# Mutating a nanobody against a PqqD family protein

The target is a PqqD family protein from Gammaproteobacteria.

Target sequence: MTYINQKRKEVRTIQIEQELMLHDPAVHKVYVLNPTAVCVWDLCDGKHTIEQMVAAVSTQFDNTAQADISEDVQQTLDWFSEYGLLEKKGS

Starting nanobody, numbered sequentially along the chain: EVQLQASGGGLVQAGGSLRLSCAASRSLSRFKTTGWYRQAPGKQRELVASISRRDKLNYPDSVKGRFAISRDNAENTVYLQMNSLKPEDTAVYYCNTETAGFGEFWGQGTQVTVSS

Co-folded model of the target and the binder:
Amino acid sequence: MTYINQKRKEVRTIQIEQELMLHDPAVHKVYVLNPTAVCVWDLCDGKHTIEQMVAAVSTQFDNTAQADISEDVQQTLDWFSEYGLLEKKGS
Amino acid sequence: EVQLQASGGGLVQAGGSLRLSCAASRSLSRFKTTGWYRQAPGKQRELVASISRRDKLNYPDSVKGRFAISRDNAENTVYLQMNSLKPEDTAVYYCNTETAGFGEFWGQGTQVTVSS
Repeated sequence: MTYINQKRKEVRTIQIEQELMLHDPAVHKVYVLNPTAVCVWDLCDGKHTIEQMVAAVSTQFDNTAQADISEDVQQTLDWFSEYGLLEKKGS
Repeated sequence: EVQLQASGGGLVQAGGSLRLSCAASRSLSRFKTTGWYRQAPGKQRELVASISRRDKLNYPDSVKGRFAISRDNAENTVYLQMNSLKPEDTAVYYCNTETAGFGEFWGQGTQVTVSS
């Protein structure tokens, strides 16, 4: 099963200070995102490449090495996919 | 879900050595940092050792030169080699992994007791 980098419409968001809480009502689970994951999540609209996400994170957190940011973005997307938070590709 | 199984604790005489193991239920490459913490009765939990996915090591001064963390990616296991143990190293030791975006996972503690 391959996911595109687009939020599922059913996932709800709640802002808690500097963190974002995602609520997935289909499985009754809540996920708390750190600032890096919030930046990535906001760009999961089906219109941004991973490279564009890395650039956005790099701009916001400019004291981190570029290779580390690229890996952080990819790992964050992998976890979003693992938790079913992204839209699935149609068959 | 991620499960971490810590083992290798026990009773050891001061000056002795012990090796702790933390087996993960998924590839360690999925984590940004893996490490060991300890908590003695009445004290706050403290970092003992960590290793990043790029093998950057971190130790507090209290254990530097005595403890060594290592990772075996083929076995999905992180080790803590503890040498020259002192009674003040007595604590419950916990392994921990940290993700890039979703916080952290903790293992069950393993008791280390160092007798004088």

All structures and outcomes here are computed predictions, and none has been confirmed by experiment.

1. What happens when the nanobody takes R30S in CDR1 along with F102R and F105H in CDR3? The trio is predicted to weaken binding and is dropped. In the parent sequence, all three residues rest against the target's W79, and F102 also reaches its Y31, L33, F80 and Y83. The variant cannot be placed reliably. Polar replacements probably suit this hydrophobic patch poorly, though no single mutation can be blamed.

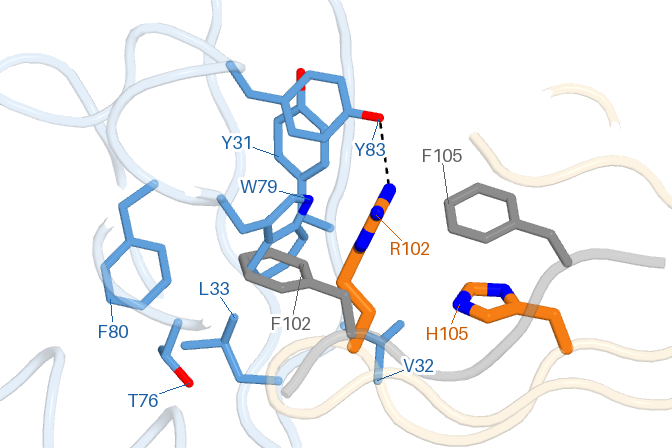
F102R and F105H near target Y31, L33, W79, F80 and Y83, with old side chains gray, new ones orange and target residues blue. Throughout, dashed lines are the polar contacts of just the one model drawn; the text goes by what most predictions agree on, which may be fewer bonds.

2. How does R53K in CDR2 fare? It underperforms in silico, so arginine stays. R53 forms salt bridges with the target's E71 and D72 and hydrogen-bonds to Q75 and the D68 backbone. Lysine keeps the charge but may not span the same partners, although its position is too uncertain to tell.

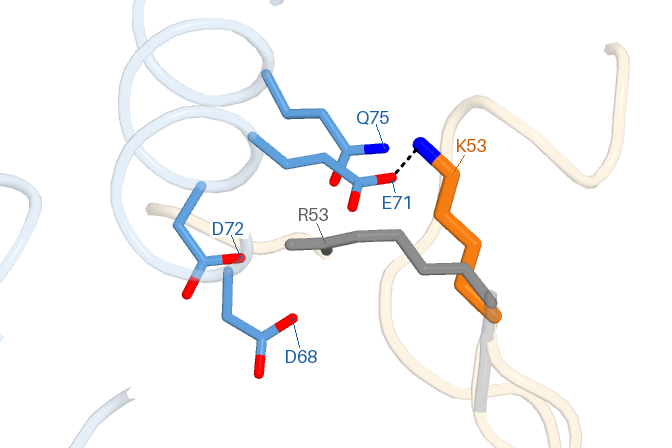
R53K with target D68, E71, D72 and Q75.

3. What do T99F and A100S do together in CDR3? The variant is predicted to bind more weakly and is set aside. The nanobody's T99 leans on target W79, while A100 touches D72 and hydrogen-bonds to N34 through its backbone. No dependable binding geometry emerges, and the added bulk and the added hydroxyl cannot be judged separately.

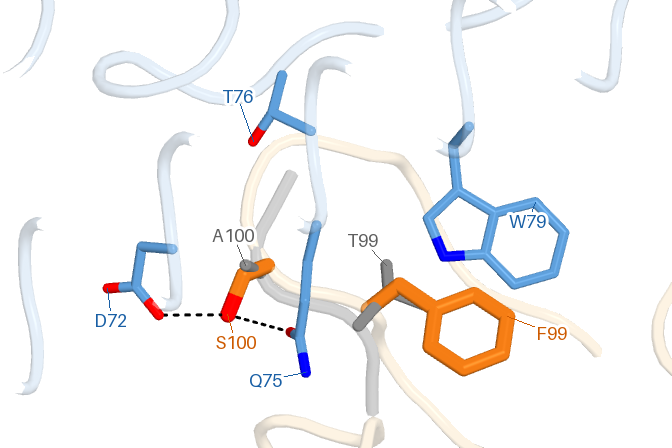
T99F and A100S with target D72, Q75, T76 and W79.

4. What is the effect of F105P in CDR3? It is predicted to weaken binding, and F105 remains. The phenylalanine lies against target W79, whereas the variant has no clear placement. Proline removes an aromatic ring and constrains the backbone, and either could be responsible.

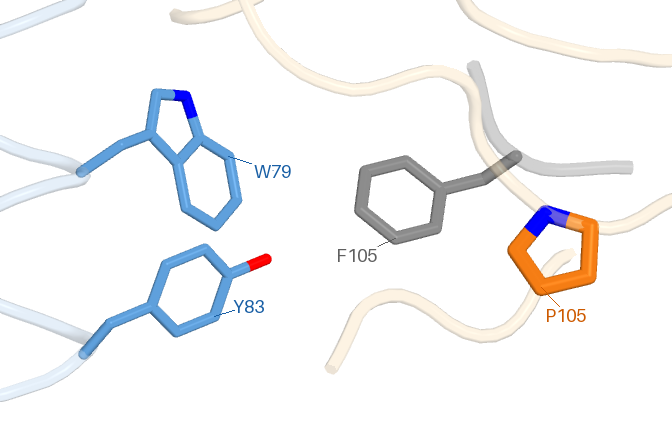
F105P laid onto the earlier design's pose, with target W79 and Y83.

5. How does S29D in CDR1 compare with the parent sequence? It performs about equally in silico and is not adopted. Serine and aspartate both hydrogen-bond to target Q75 through the backbone, which may explain why the side chain matters little.

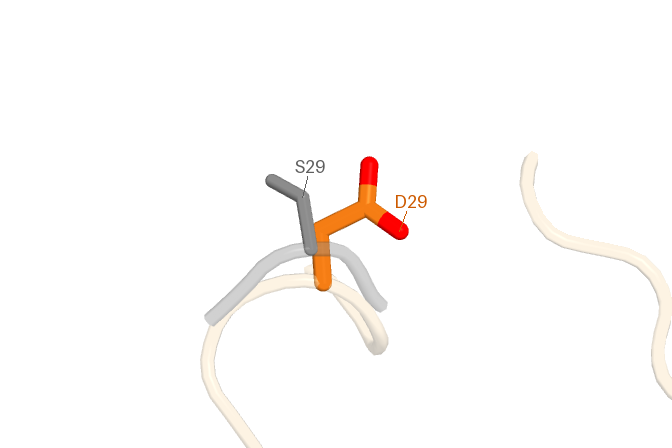
S29D, with no target residue close enough to be drawn.

6. What follows from pairing F31M in CDR1 with A100N in CDR3? Binding is predicted to weaken, so neither is kept. The nanobody's F31 only grazes target Q75 and W79, while A100 sits against D72 and bonds to N34. With the variant's placement unresolved, the cause could be the lost ring, crowding by asparagine, or both.

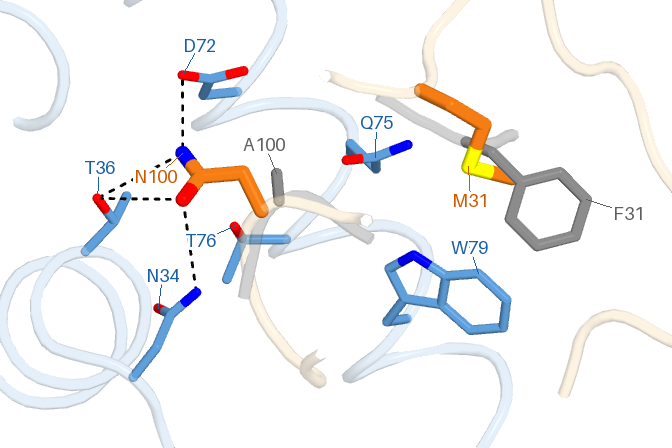
F31M and A100N with target N34, D72, Q75, T76 and W79.

7. What does A100R do alone? This variant underperforms in silico and is discarded. A positive charge might seem a match for the target's acidic D72, which alanine touches, yet no trustworthy complex results. Arginine may be too large for a position whose backbone lies against target N34.

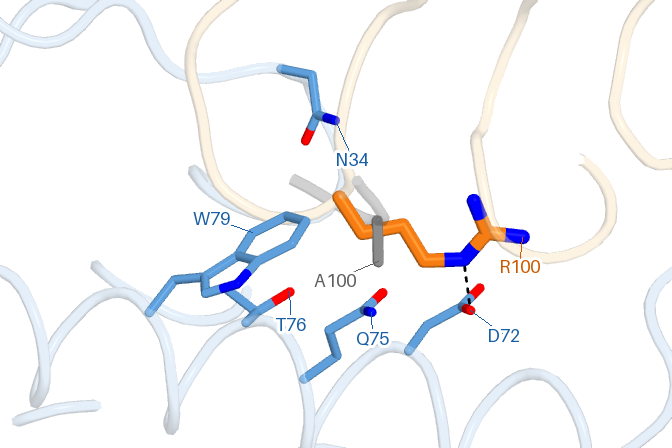
A100R with target N34, D72, Q75, T76 and W79.

8. How does R30M in CDR1 change things? It is predicted to strengthen binding, and the variant becomes the parent sequence. Methionine preserves arginine's packing and backbone hydrogen bond with target W79, and it adds packing against D78 and E82. Its flexible, nonpolar chain seems to fit this helical surface well enough to offset a hydrogen bond lost between nanobody R53 and target Q75.

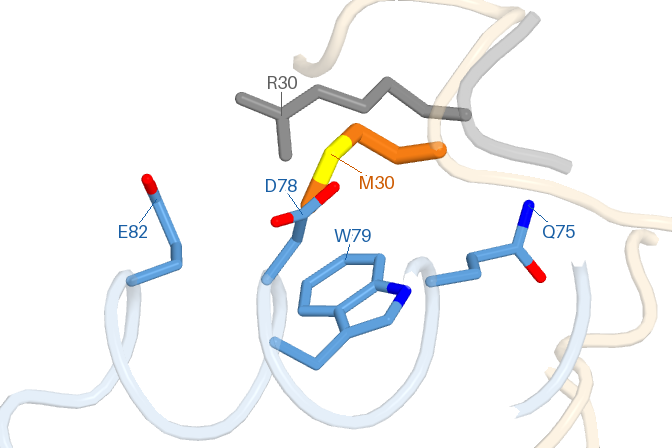
R30M with target Q75, D78, W79 and E82.

9. And M30G at the same position? The variant is predicted to bind far more weakly, so methionine stays. Glycine has no side chain to lay across target D78, W79 and E82, and no convincing arrangement is found. The missing surface is a likely cause, perhaps compounded by a looser loop.

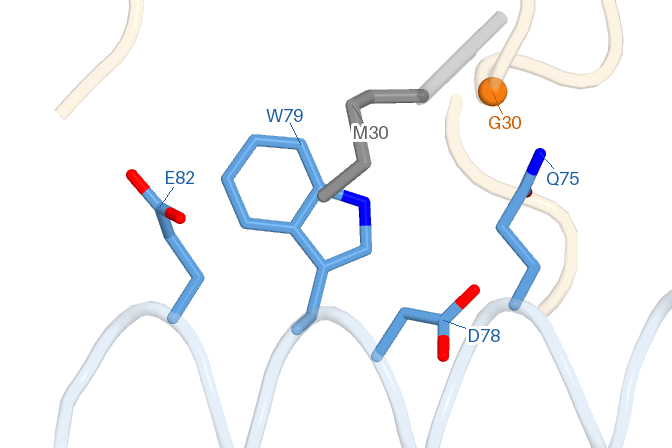
M30G laid onto the earlier design's pose, with target Q75, D78, W79 and E82.

10. What comes of G101N in CDR3? It underperforms in silico and is not carried forward. The nanobody's G101 makes a backbone-to-backbone hydrogen bond with target N34. The variant cannot be positioned with confidence, but asparagine may be too large or too polar for so close an approach.

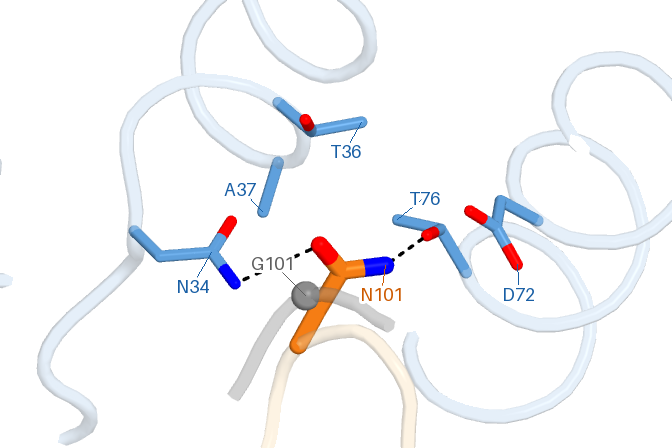
G101N with target N34, T36, A37, D72 and T76.

11. How does R26H in CDR1 perform? The variant is predicted to bind more tightly and takes over as the parent sequence. Arginine's salt bridge with target E82 gives way to a histidine hydrogen bond, and the ring packs against both E82 and W79. Combining a polar contact with a flat surface appears more useful here than charge pairing alone.

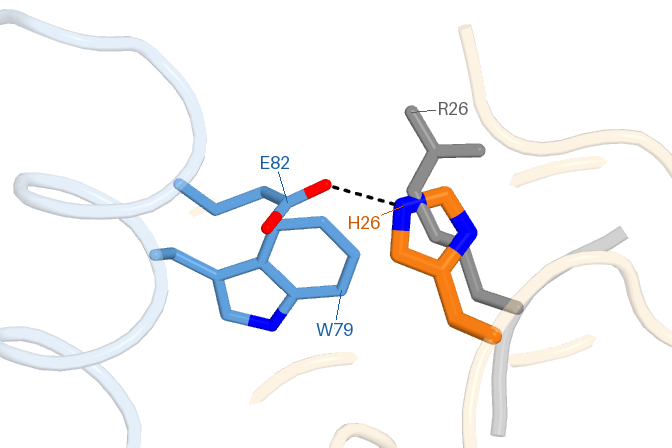
R26H with target W79 and E82.

12. What does G101A do in CDR3? It outperforms the parent sequence in silico and is kept. The backbone bond to target N34 survives, and the new methyl group touches T76 and W79, suggesting a small space that alanine fills better than glycine or asparagine. Elsewhere, the nanobody's T99 and G103 gain backbone bonds to N34 and R53 bonds to the D68 backbone, while M30 and A100 lose backbone bonds to Q75.

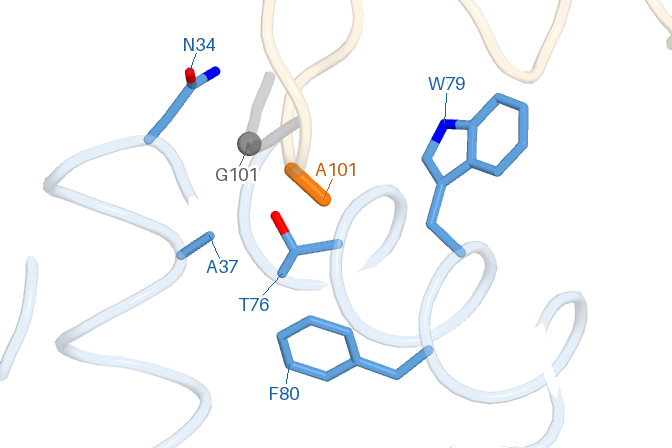
G101A with target N34, A37, T76, W79 and F80.

13. What is the result of T99M in CDR3? It is predicted to weaken binding sharply, and threonine is retained. Methionine still touches target W79, but the backbone bonds from nanobody positions 99 and 103 to N34 disappear. A101 also loses W79, and R53 loses the D68 backbone. In this parent sequence, the longer side chain seems to unsettle CDR3.

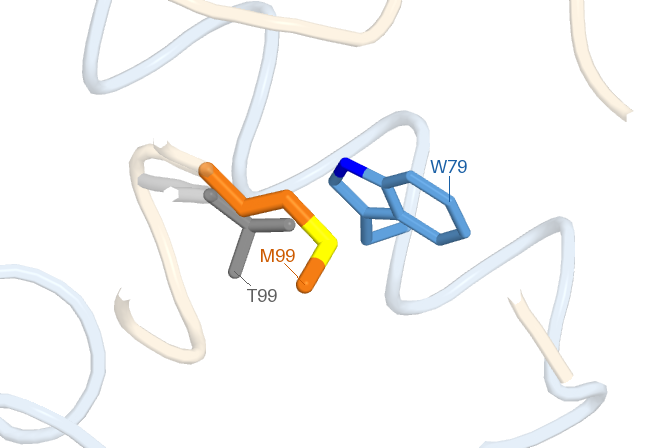
T99M with target W79.

14. How does A100H in CDR3 fare? It underperforms by a wide margin in silico and is dropped. Histidine keeps alanine's contacts with target N34, D72 and Q75 and adds a hydrogen bond to D72. However, the nanobody's S29 and F31 lose their backbone bonds to Q75, and M30 loses D78. The ring may gain its local contact by displacing CDR1.

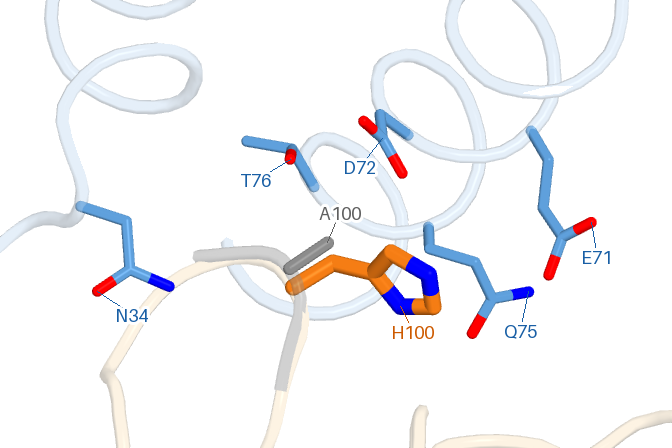
A100H with target N34, E71, D72, Q75 and T76.

15. What happens with A100I, A101L and F102V together in CDR3? Much weaker binding is predicted, so the parent sequence stands. The two alanines fit against target N34, D72, Q75, T76 and W79, and F102 covers the neighboring hydrophobic patch. The variant finds no reliable placement. It may crowd the small sites while underfilling the large one, but the individual effects are unknown.

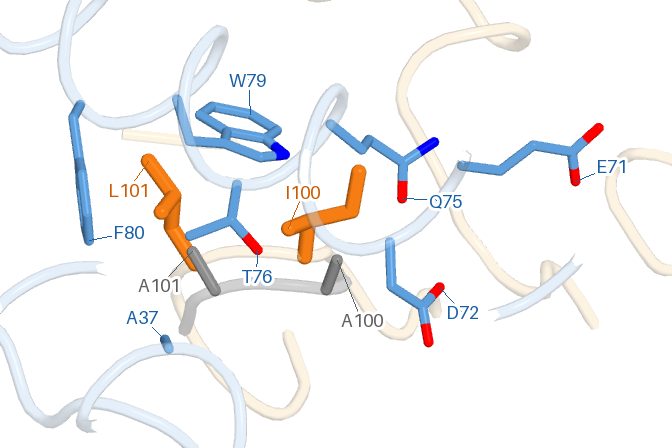
A100I and A101L laid onto the earlier design's pose, with target D72, Q75, T76, W79 and F80.

16. What do T34M in CDR1 and R54H in CDR2 do as a pair? They are predicted to strengthen binding, and both enter the parent sequence. Nanobody position 34 makes no lasting target contact with either residue. At 54, salt bridges to target D68 and E71 are replaced by packing and a hydrogen bond with E71, while nanobody A100 stops packing against Q75. These contacts do not clearly explain the gain, and neither mutation can be credited alone.

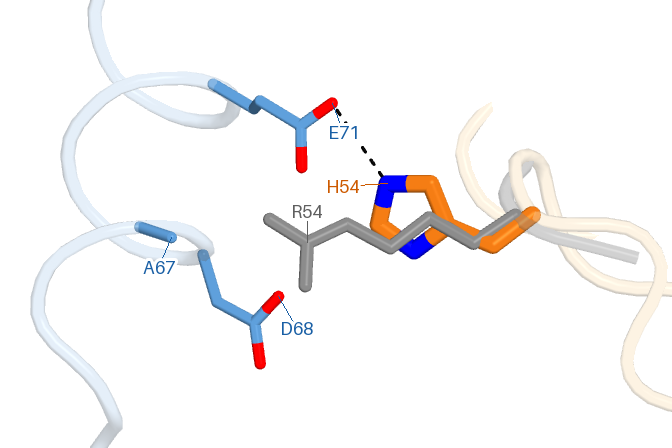
R54H with target A67, D68 and E71.

17. What is the effect of A100Y in CDR3? The variant is predicted to bind much more weakly and is discarded. Tyrosine retains target N34 and D72, adds packing on E71 and Q75, and hydrogen-bonds to E71, while nanobody F102 gains target L85. Yet, as with histidine, S29 and F31 lose their bonds to Q75 and M30 loses D78. Bulk at 100 again seems to cost CDR1 its hold.

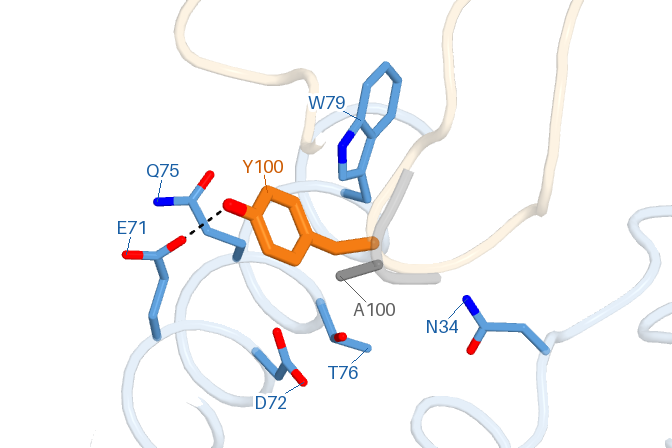
A100Y with target N34, E71, D72, Q75, T76 and W79.

18. How does R53P in CDR2 fare together with T99M and G103P in CDR3? The combination outperforms in silico, and all three are kept. P53 gives up arginine's contacts with target D68, E71, D72 and Q75. P103 trades glycine's backbone bond to N34 for packing on target V32, and M99, unlike in round 13, holds both N34 and W79. Nanobody A100 regains Q75, while F102 adds a backbone bond to N34 and loses F80. The prolines may reshape the loops to accommodate methionine, but this round isolates none of the mutations.

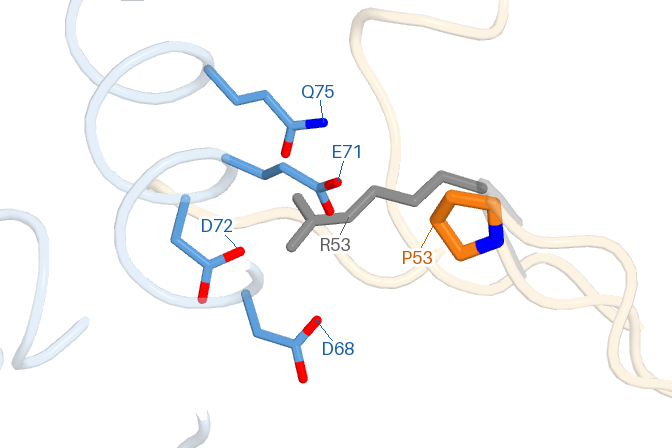
R53P with target D68, E71, D72 and Q75.

The best design overall comes from round 18 and carries R26H, R30M, T34M, R53P, R54H, T99M, G101A and G103P. Its interface is modelled with confidence, and it is predicted to bind far more tightly than the starting nanobody.

Final sequence: EVQLQASGGGLVQAGGSLRLSCAASHSLSMFKTMGWYRQAPGKQRELVASISPHDKLNYPDSVKGRFAISRDNAENTVYLQMNSLKPEDTAVYYCNTEMAAFPEFWGQGTQVTVSS

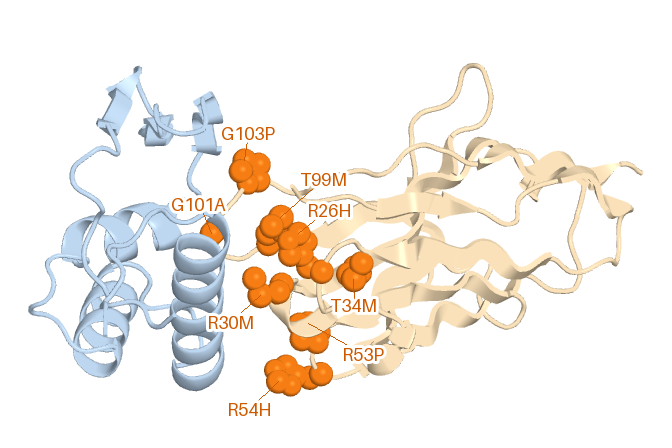
The final complex, with the target pale blue, the nanobody pale orange and side chains that differ from the start shown as orange spheres.

The predictions favor a binder that surrounds the target's helical W79 with nonpolar and ring-bearing side chains, here V2, H26, M30, F31, M99, A101 and F102. Methionine suits binder position 30, where it also covers target D78 and E82, and histidine at 26 offers E82 both packing and a hydrogen bond. Every improved design keeps F102, which extends over target Y31, L33 and Y83, although it is never mutated alone.

The predictions also favor close backbone contact, from binder positions 99 to 102 with the target's loop residue N34, and from CDR1 with Q75. Alanine is the preferred residue among those tried at both 100 and 101. The target's acidic helix seems to need only limited positive charge: binder K32 still pairs with D72 and H54 bonds to E71, but the arginines at 53 and 54 are gone.

The changes to avoid, on these predictions, are larger side chains at binder position 100, asparagine at 101, glycine at 30, lysine at 53 and proline at 105. Methionine at 99 is favored only in company with P53 and P103, so its value appears to depend on the surrounding loops.